# Side-chain swaps in a minibinder against an alpha-ribazole phosphatase family protein

The target, from a Bacteroidales bacterium: MDEFLCLVRHTRTAMSEGICYGQTDTDVADTFCSEYPAVVSQLEGMEFDLVYSSPLKRCLRLAELFSNNVLPDSRLLEVNFGHWEGVRWDDIFGSPDGKKWFSDYISMRCPGGESFIDLQQRAWSFLQDISGKGKRILAVTHAGLMRAMLVRLGLEEADTVFGKKIPFGGVVMLEKTPGGYICQTKLEPR

The starting minibinder, 64 residues long: MRRITAAEVEAAHDLYQRTMRALRNGGSAAELRRLREEVASRGGHPWTSDDQIEALERRLAELA

The site on the target has an aromatic patch that includes Trp89, Phe93, Trp101, Phe102 and Phe162, along with four arginines, Arg9, Arg12, Arg147 and Arg190. The binder meets it mainly through its first and third helices and the loops leading into them. All structures and outcomes here are computed predictions, untested by experiment.

Every swap is in the binder. Each mutant is built on and compared with the baseline, the best design so far.

## Mutant 1

Is binding to the target worse or better with R3S/H13Y/M20H/R58W?

Result: Worse, by prediction. Binder Tyr13 still lies against target Phe93 but lacks the histidine's hydrogen bond to target Asp90. Binder Trp58 gives up a salt bridge to target Glu17, and Ser3 loses touch with target Asp104, while His20 keeps the methionine's contact. The lost polar pairings may explain the decline.

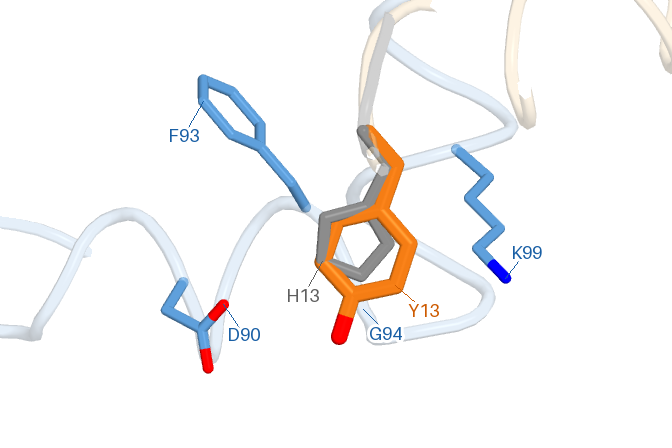
H13Y beside target Asp90, Phe93, Gly94 and Lys99, with the old side chain gray, the new one orange and target residues blue. Throughout, dashed lines are the polar contacts of just the one model drawn; the discussion ignores those that don't recur across predictions.

## Mutant 2

What is the verdict on H45Q/P46S/T48A/D51H: a help, a hindrance, or neither for binding?

Result: A predicted help, and all four swaps enter the baseline. Binder His45 lay against target Phe93, Trp101 and Phe102; Gln45 instead meets target Phe162 and hydrogen-bonds to Arg190 and, through the backbone, Tyr105. Binder Ser46 keeps only target Tyr105, while Ala48 adds target Phe102 to Trp89 and Phe93. Binder His51 trades the aspartate's salt bridge with target Arg9 for packing against Trp89, and binder Glu54 takes over that bridge. A small residue and a ring may suit this aromatic patch, though no swap can be credited alone.

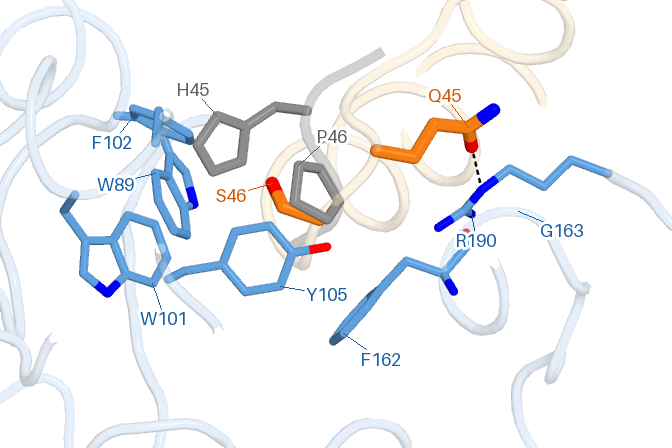
H45Q/P46S among target Trp89, Trp101, Phe102, Tyr105, Phe162 and Arg190.

## Mutant 3

Would Y16H/A61E be a gain or a loss for binding?

Result: A computed gain, and both swaps are carried forward. Binder His16 keeps the tyrosine's contacts with target Trp89, Asp90 and Phe93 and hydrogen-bonds to Asp90, as binder His13 and Gln17 stop doing so. On the binder's third helix, Glu61 forms a salt bridge with target Arg12, where alanine had no lasting contact. Either new pairing could be responsible.

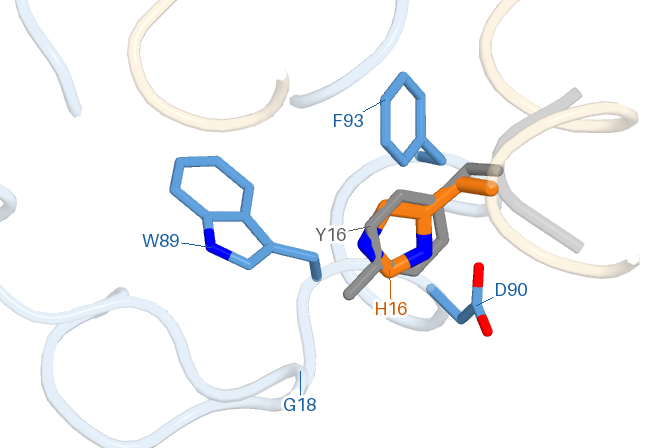
Y16H with target Gly18, Trp89, Asp90 and Phe93.

## Mutant 4

How does V9I/E10P/A40D/E54D compare with the baseline in affinity?

Result: It is predicted to fall far short. Binder Pro10 loses the salt bridge to target Lys99, and proline, lacking a backbone amide hydrogen, may also disturb the first helix. Binder Asp40 only grazes target Arg190, against which alanine rested. Binder Ile9 keeps target Lys99 and Phe102 but not Ser103, and binder Asp54 retains the glutamate's partners.

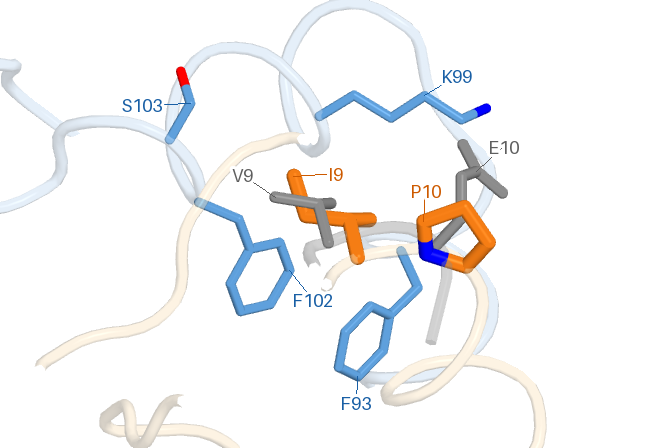
V9I/E10P near target Phe93, Lys99, Phe102 and Ser103.

## Mutant 5

Is it true, as a colleague thinks, that R3V/H16Y/W47Y/A48F binds more poorly than the baseline?

Result: Yes, far more poorly in the prediction. The mutant cannot be placed reliably on the target, so its contacts are unknown. In the baseline, binder Trp47 fills a largely aromatic pocket and hydrogen-bonds to target Glu78, while binder Ala48 sits against target Trp89, Phe93 and Phe102. Reshaping one and greatly enlarging the other plausibly spoils that fit.

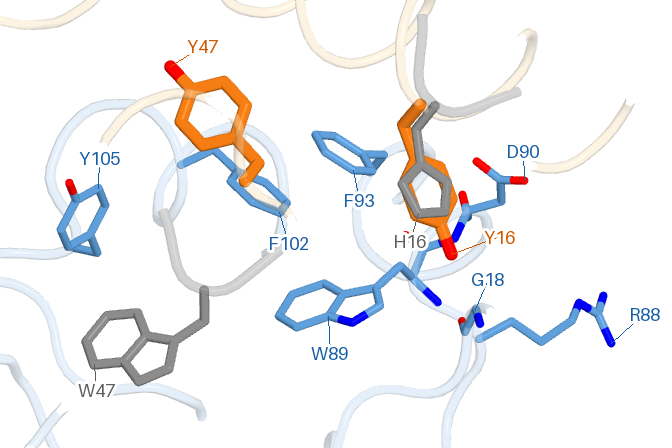
H16Y/W47Y laid onto the baseline's pose, near target Trp89, Asp90, Phe93, Phe102 and Tyr105.

## Mutant 6

Does R3Q/H13Q/A55V/R58K make binding worse or better?

Result: Much worse, as modelled. Binder Arg58 formed a salt bridge with target Asp30, despite the like charge of target Arg12 nearby; Lys58 finds no regular partner. Binder Gln13 stays on target Phe93 and adds a hydrogen bond to Lys99, and the other two positions keep their contacts. The lost bridge may contribute, but the contacts hardly explain so large a drop.

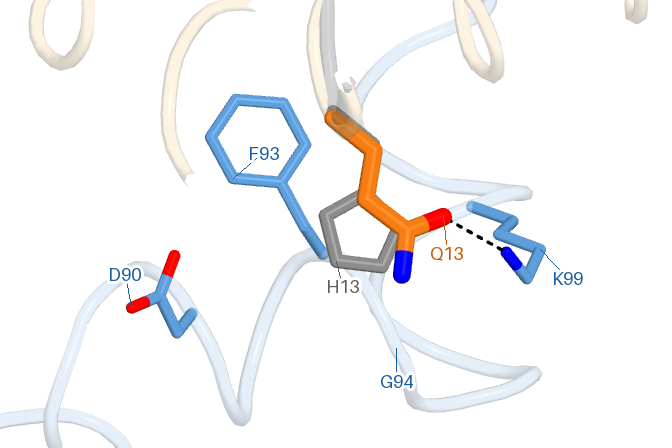
H13Q with target Asp90, Phe93, Gly94 and Lys99.

## Mutant 7

Is M1I/I4R/E54D/R59H a help, a hindrance, or neither for binding?

Result: A predicted hindrance. Binder Ile1, Arg4 and Asp54 preserve the earlier contacts, but His59 reduces a salt bridge with target Glu17 to a hydrogen bond. Elsewhere, binder Gln45 loses its hydrogen bond to target Arg190. Weaker polar pairing is a possible cause, since histidine is shorter than arginine and usually uncharged.

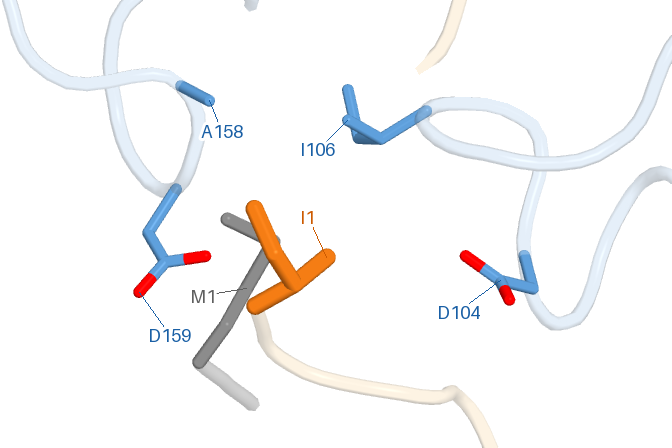
M1I near target Asp104, Ile106, Ala158 and Asp159.

## Mutant 8

Would binding gain or lose from M1Q/R2E/R3Y/W47F?

Result: It is expected to lose. Binder Phe47 stays in the pocket and reaches target Leu119, but it cannot hydrogen-bond to target Glu78 and no longer meets Trp89 or Gly144. At the binder's N-terminus, Gln1 lets go of target Ile106, while binder Tyr3 gains packing there and hydrogen bonds to the target backbone at Ser103, Ala158 and Asp159. These additions may be too little to offset a smaller ring in the pocket.

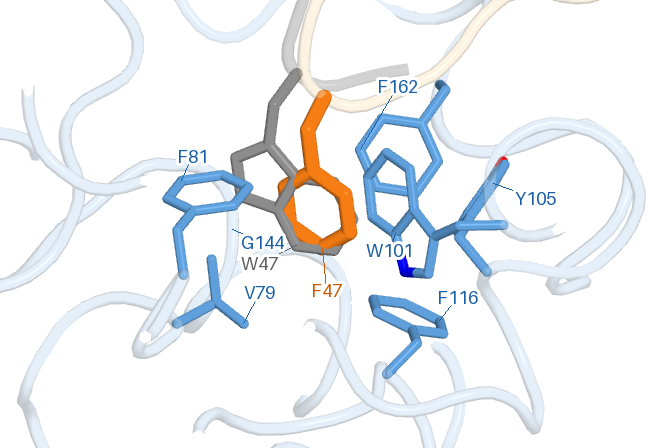
W47F among target Val79, Phe81, Trp101, Tyr105, Phe116, Gly144 and Phe162.

## Mutant 9

How does the affinity of Q45I/W47I measure up to the baseline's?

Result: Its computed affinity falls far below. Binder Ile47 reaches only target Val79, Phe81 and Phe162, losing the Glu78 hydrogen bond and much of the aromatic lining. In the preceding loop, binder Ile45 merely brushes target Phe102 and Tyr105, without the glutamine's hydrogen bonds. Hydrophobicity alone seems a poor substitute for shape and polar groups here.

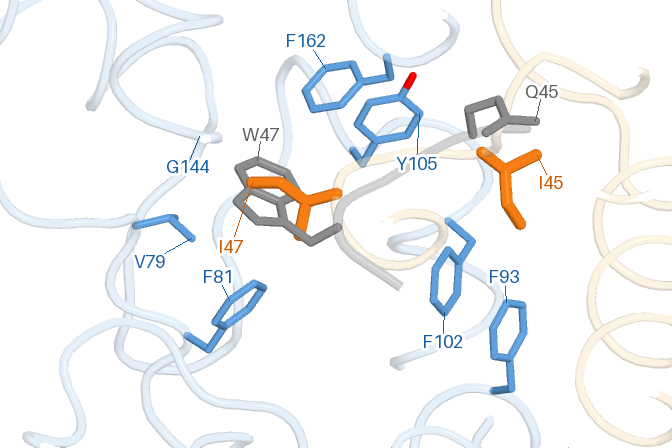
Q45I/W47I among target Val79, Phe81, Phe102, Tyr105 and Phe162.

## Mutant 10

A colleague suspects that H13L/A48I/I53K/A55L weakens binding. Is that so?

Result: Yes, the predicted loss is large. No trustworthy bound arrangement emerges, so only the old contacts offer clues. Binder Ile48 may crowd the target rings that alanine fitted against, and binder Lys53 would put a positive charge where isoleucine lay on target Arg190.

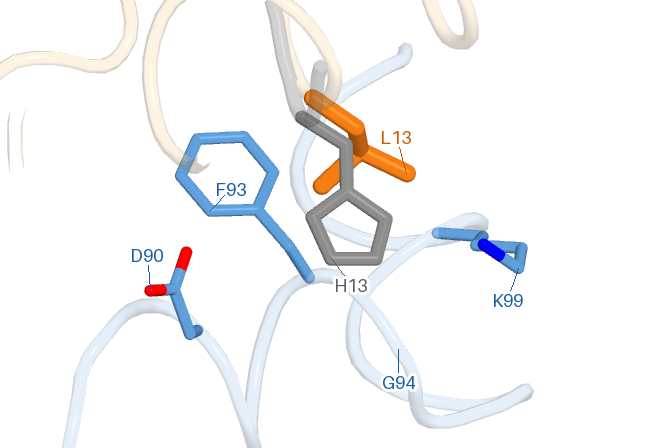
H13L laid onto the baseline's pose, near target Asp90, Phe93, Gly94 and Lys99.

## Mutant 11

Is binding worse or better with S49T/E54D?

Result: Neither; predicted binding is about the same, and the baseline stays. Binder Thr49 rests more fully on target Arg190 than serine did. Binder Asp54, though shorter than glutamate, keeps the salt bridge to target Arg9 and the contact with Phe168. Either acid seems to serve, which suggests that the losses in mutants 4 and 7 come from their other swaps.

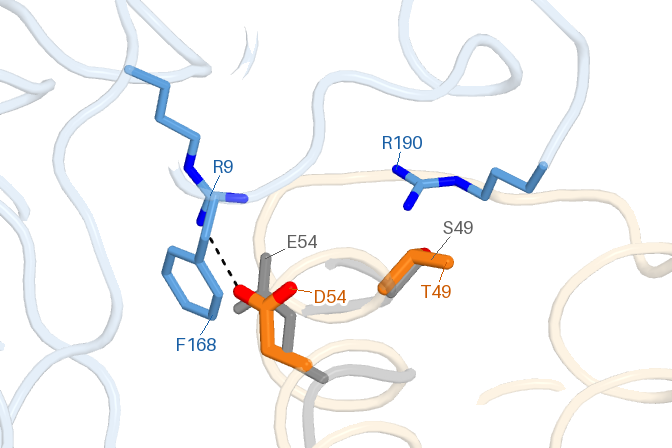
S49T/E54D with target Arg9, Phe168 and Arg190.

## Mutant 12

What is the verdict on Q17N/D50S/I53A/A55P: does it help binding, hinder it, or neither?

Result: It hinders greatly, by prediction. Binder Asp50 formed salt bridges with target Arg147 and Arg190, whereas Ser50 manages only a hydrogen bond to the latter. Binder Ala53 still touches target Arg190, and Asn17 loses an already faint contact. Binder Pro55 almost leaves target Glu17 and may distort the third helix. The missing charge and the proline are both plausible causes.

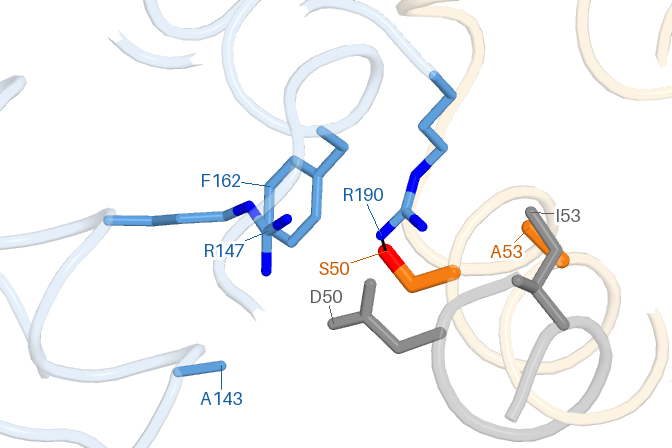
D50S/I53A near target Ala143, Arg147, Phe162 and Arg190.

## Mutant 13

Would H51Y/R58H be a gain or a loss for binding?

Result: A modelled loss. Binder Tyr51 still lies against target Tyr21 and Trp89, but hydrogen-bonds to the backbone of Tyr21, whereas histidine bonded to Trp89. Binder His58 replaces a like-charge approach to target Arg12 with a hydrogen bond, yet loses the salt bridge to target Asp30. The new bonds may be worth less than the old ones.

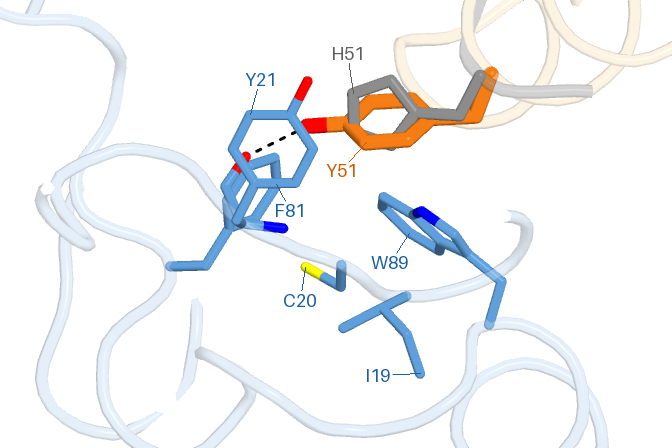
H51Y with target Ile19, Cys20, Tyr21, Phe81 and Trp89.

## Mutant 14

Where does A48S/E54Y stand against the baseline in affinity?

Result: Far behind, according to the prediction. Binder Ser48 keeps target Trp89 but loses Phe93 and Phe102, perhaps because a hydroxyl suits those rings poorly. Binder Tyr54 lies against target Arg12 and Phe168 but forfeits the salt bridge to Arg9, which binder Asp50 picks up. Binder Gln45, Trp47 and His51 also lose hydrogen bonds, hinting at a wider shift in fit.

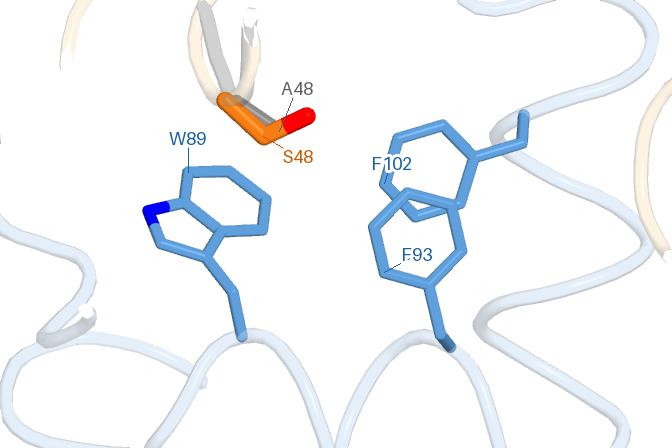
A48S beside target Trp89, Phe93 and Phe102.

## Mutant 15

Does H16Y/A48Y bind more poorly than the baseline, as a colleague believes?

Result: Yes, its computed binding is far weaker. Both tyrosines keep the earlier packing partners, but hydrogen bonds disappear between binder position 16 and target Asp90, and between binder His51 and target Trp89. Earlier baselines accommodated Tyr16, so bulk at binder position 48 is the likelier cause of so large a drop, although it is not tested alone.

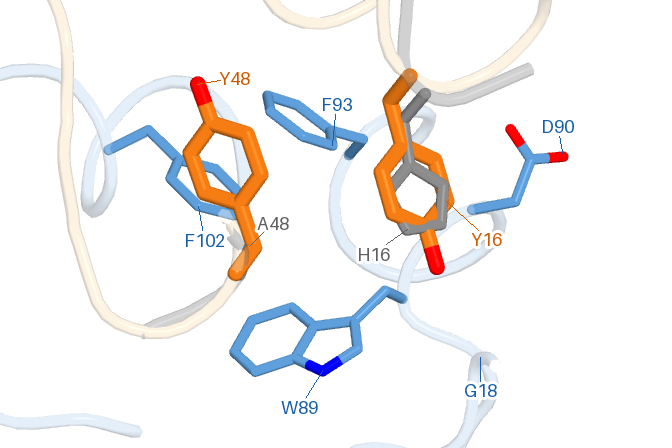
H16Y/A48Y with target Gly18, Trp89, Asp90, Phe93 and Phe102.

## What does this target want from a binder?

The best design by prediction is mutant 3, which differs from the start by Y16H/H45Q/P46S/T48A/D51H/A61E.

Its sequence: MRRITAAEVEAAHDLHQRTMRALRNGGSAAELRRLREEVASRGGQSWASDHQIEALERRLEELA

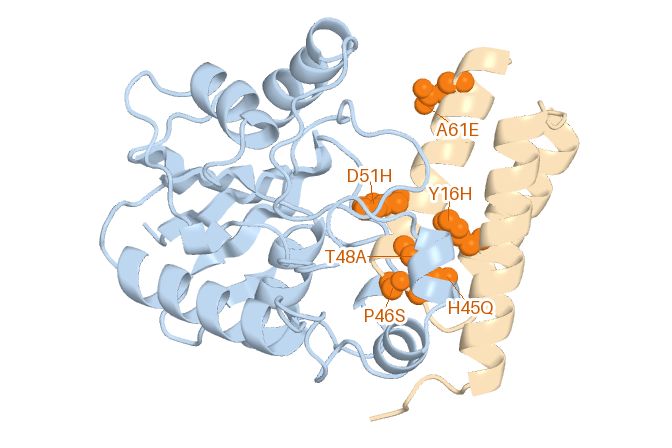
The whole final complex, with the target pale blue, the binder pale orange and side chains that differ from the start as orange spheres.

Because swaps always come in groups, preferences at single positions are inferences. At the centre, the predictions favor tryptophan at binder position 47, filling the aromatic pocket and hydrogen-bonding to target Glu78, beside a small, nonpolar alanine at 48. Around these, they favor residues that both pack and hydrogen-bond: binder His16 with target Asp90, binder Gln45 with target Tyr105 and Arg190, and binder His51 with target Trp89.

They also favor matched charges. Acids at binder positions 50, 54 and 61 face the target's arginines, with either aspartate or glutamate serving at 54. Binder Glu10, Arg58 and Arg59 pair with target Lys99, Asp30 and Glu17, respectively.

The changes to avoid, on these predictions, are smaller side chains at binder position 47, bulky or polar ones at 48, prolines within the contacting helices, and the removal of salt bridges with nothing to take their place.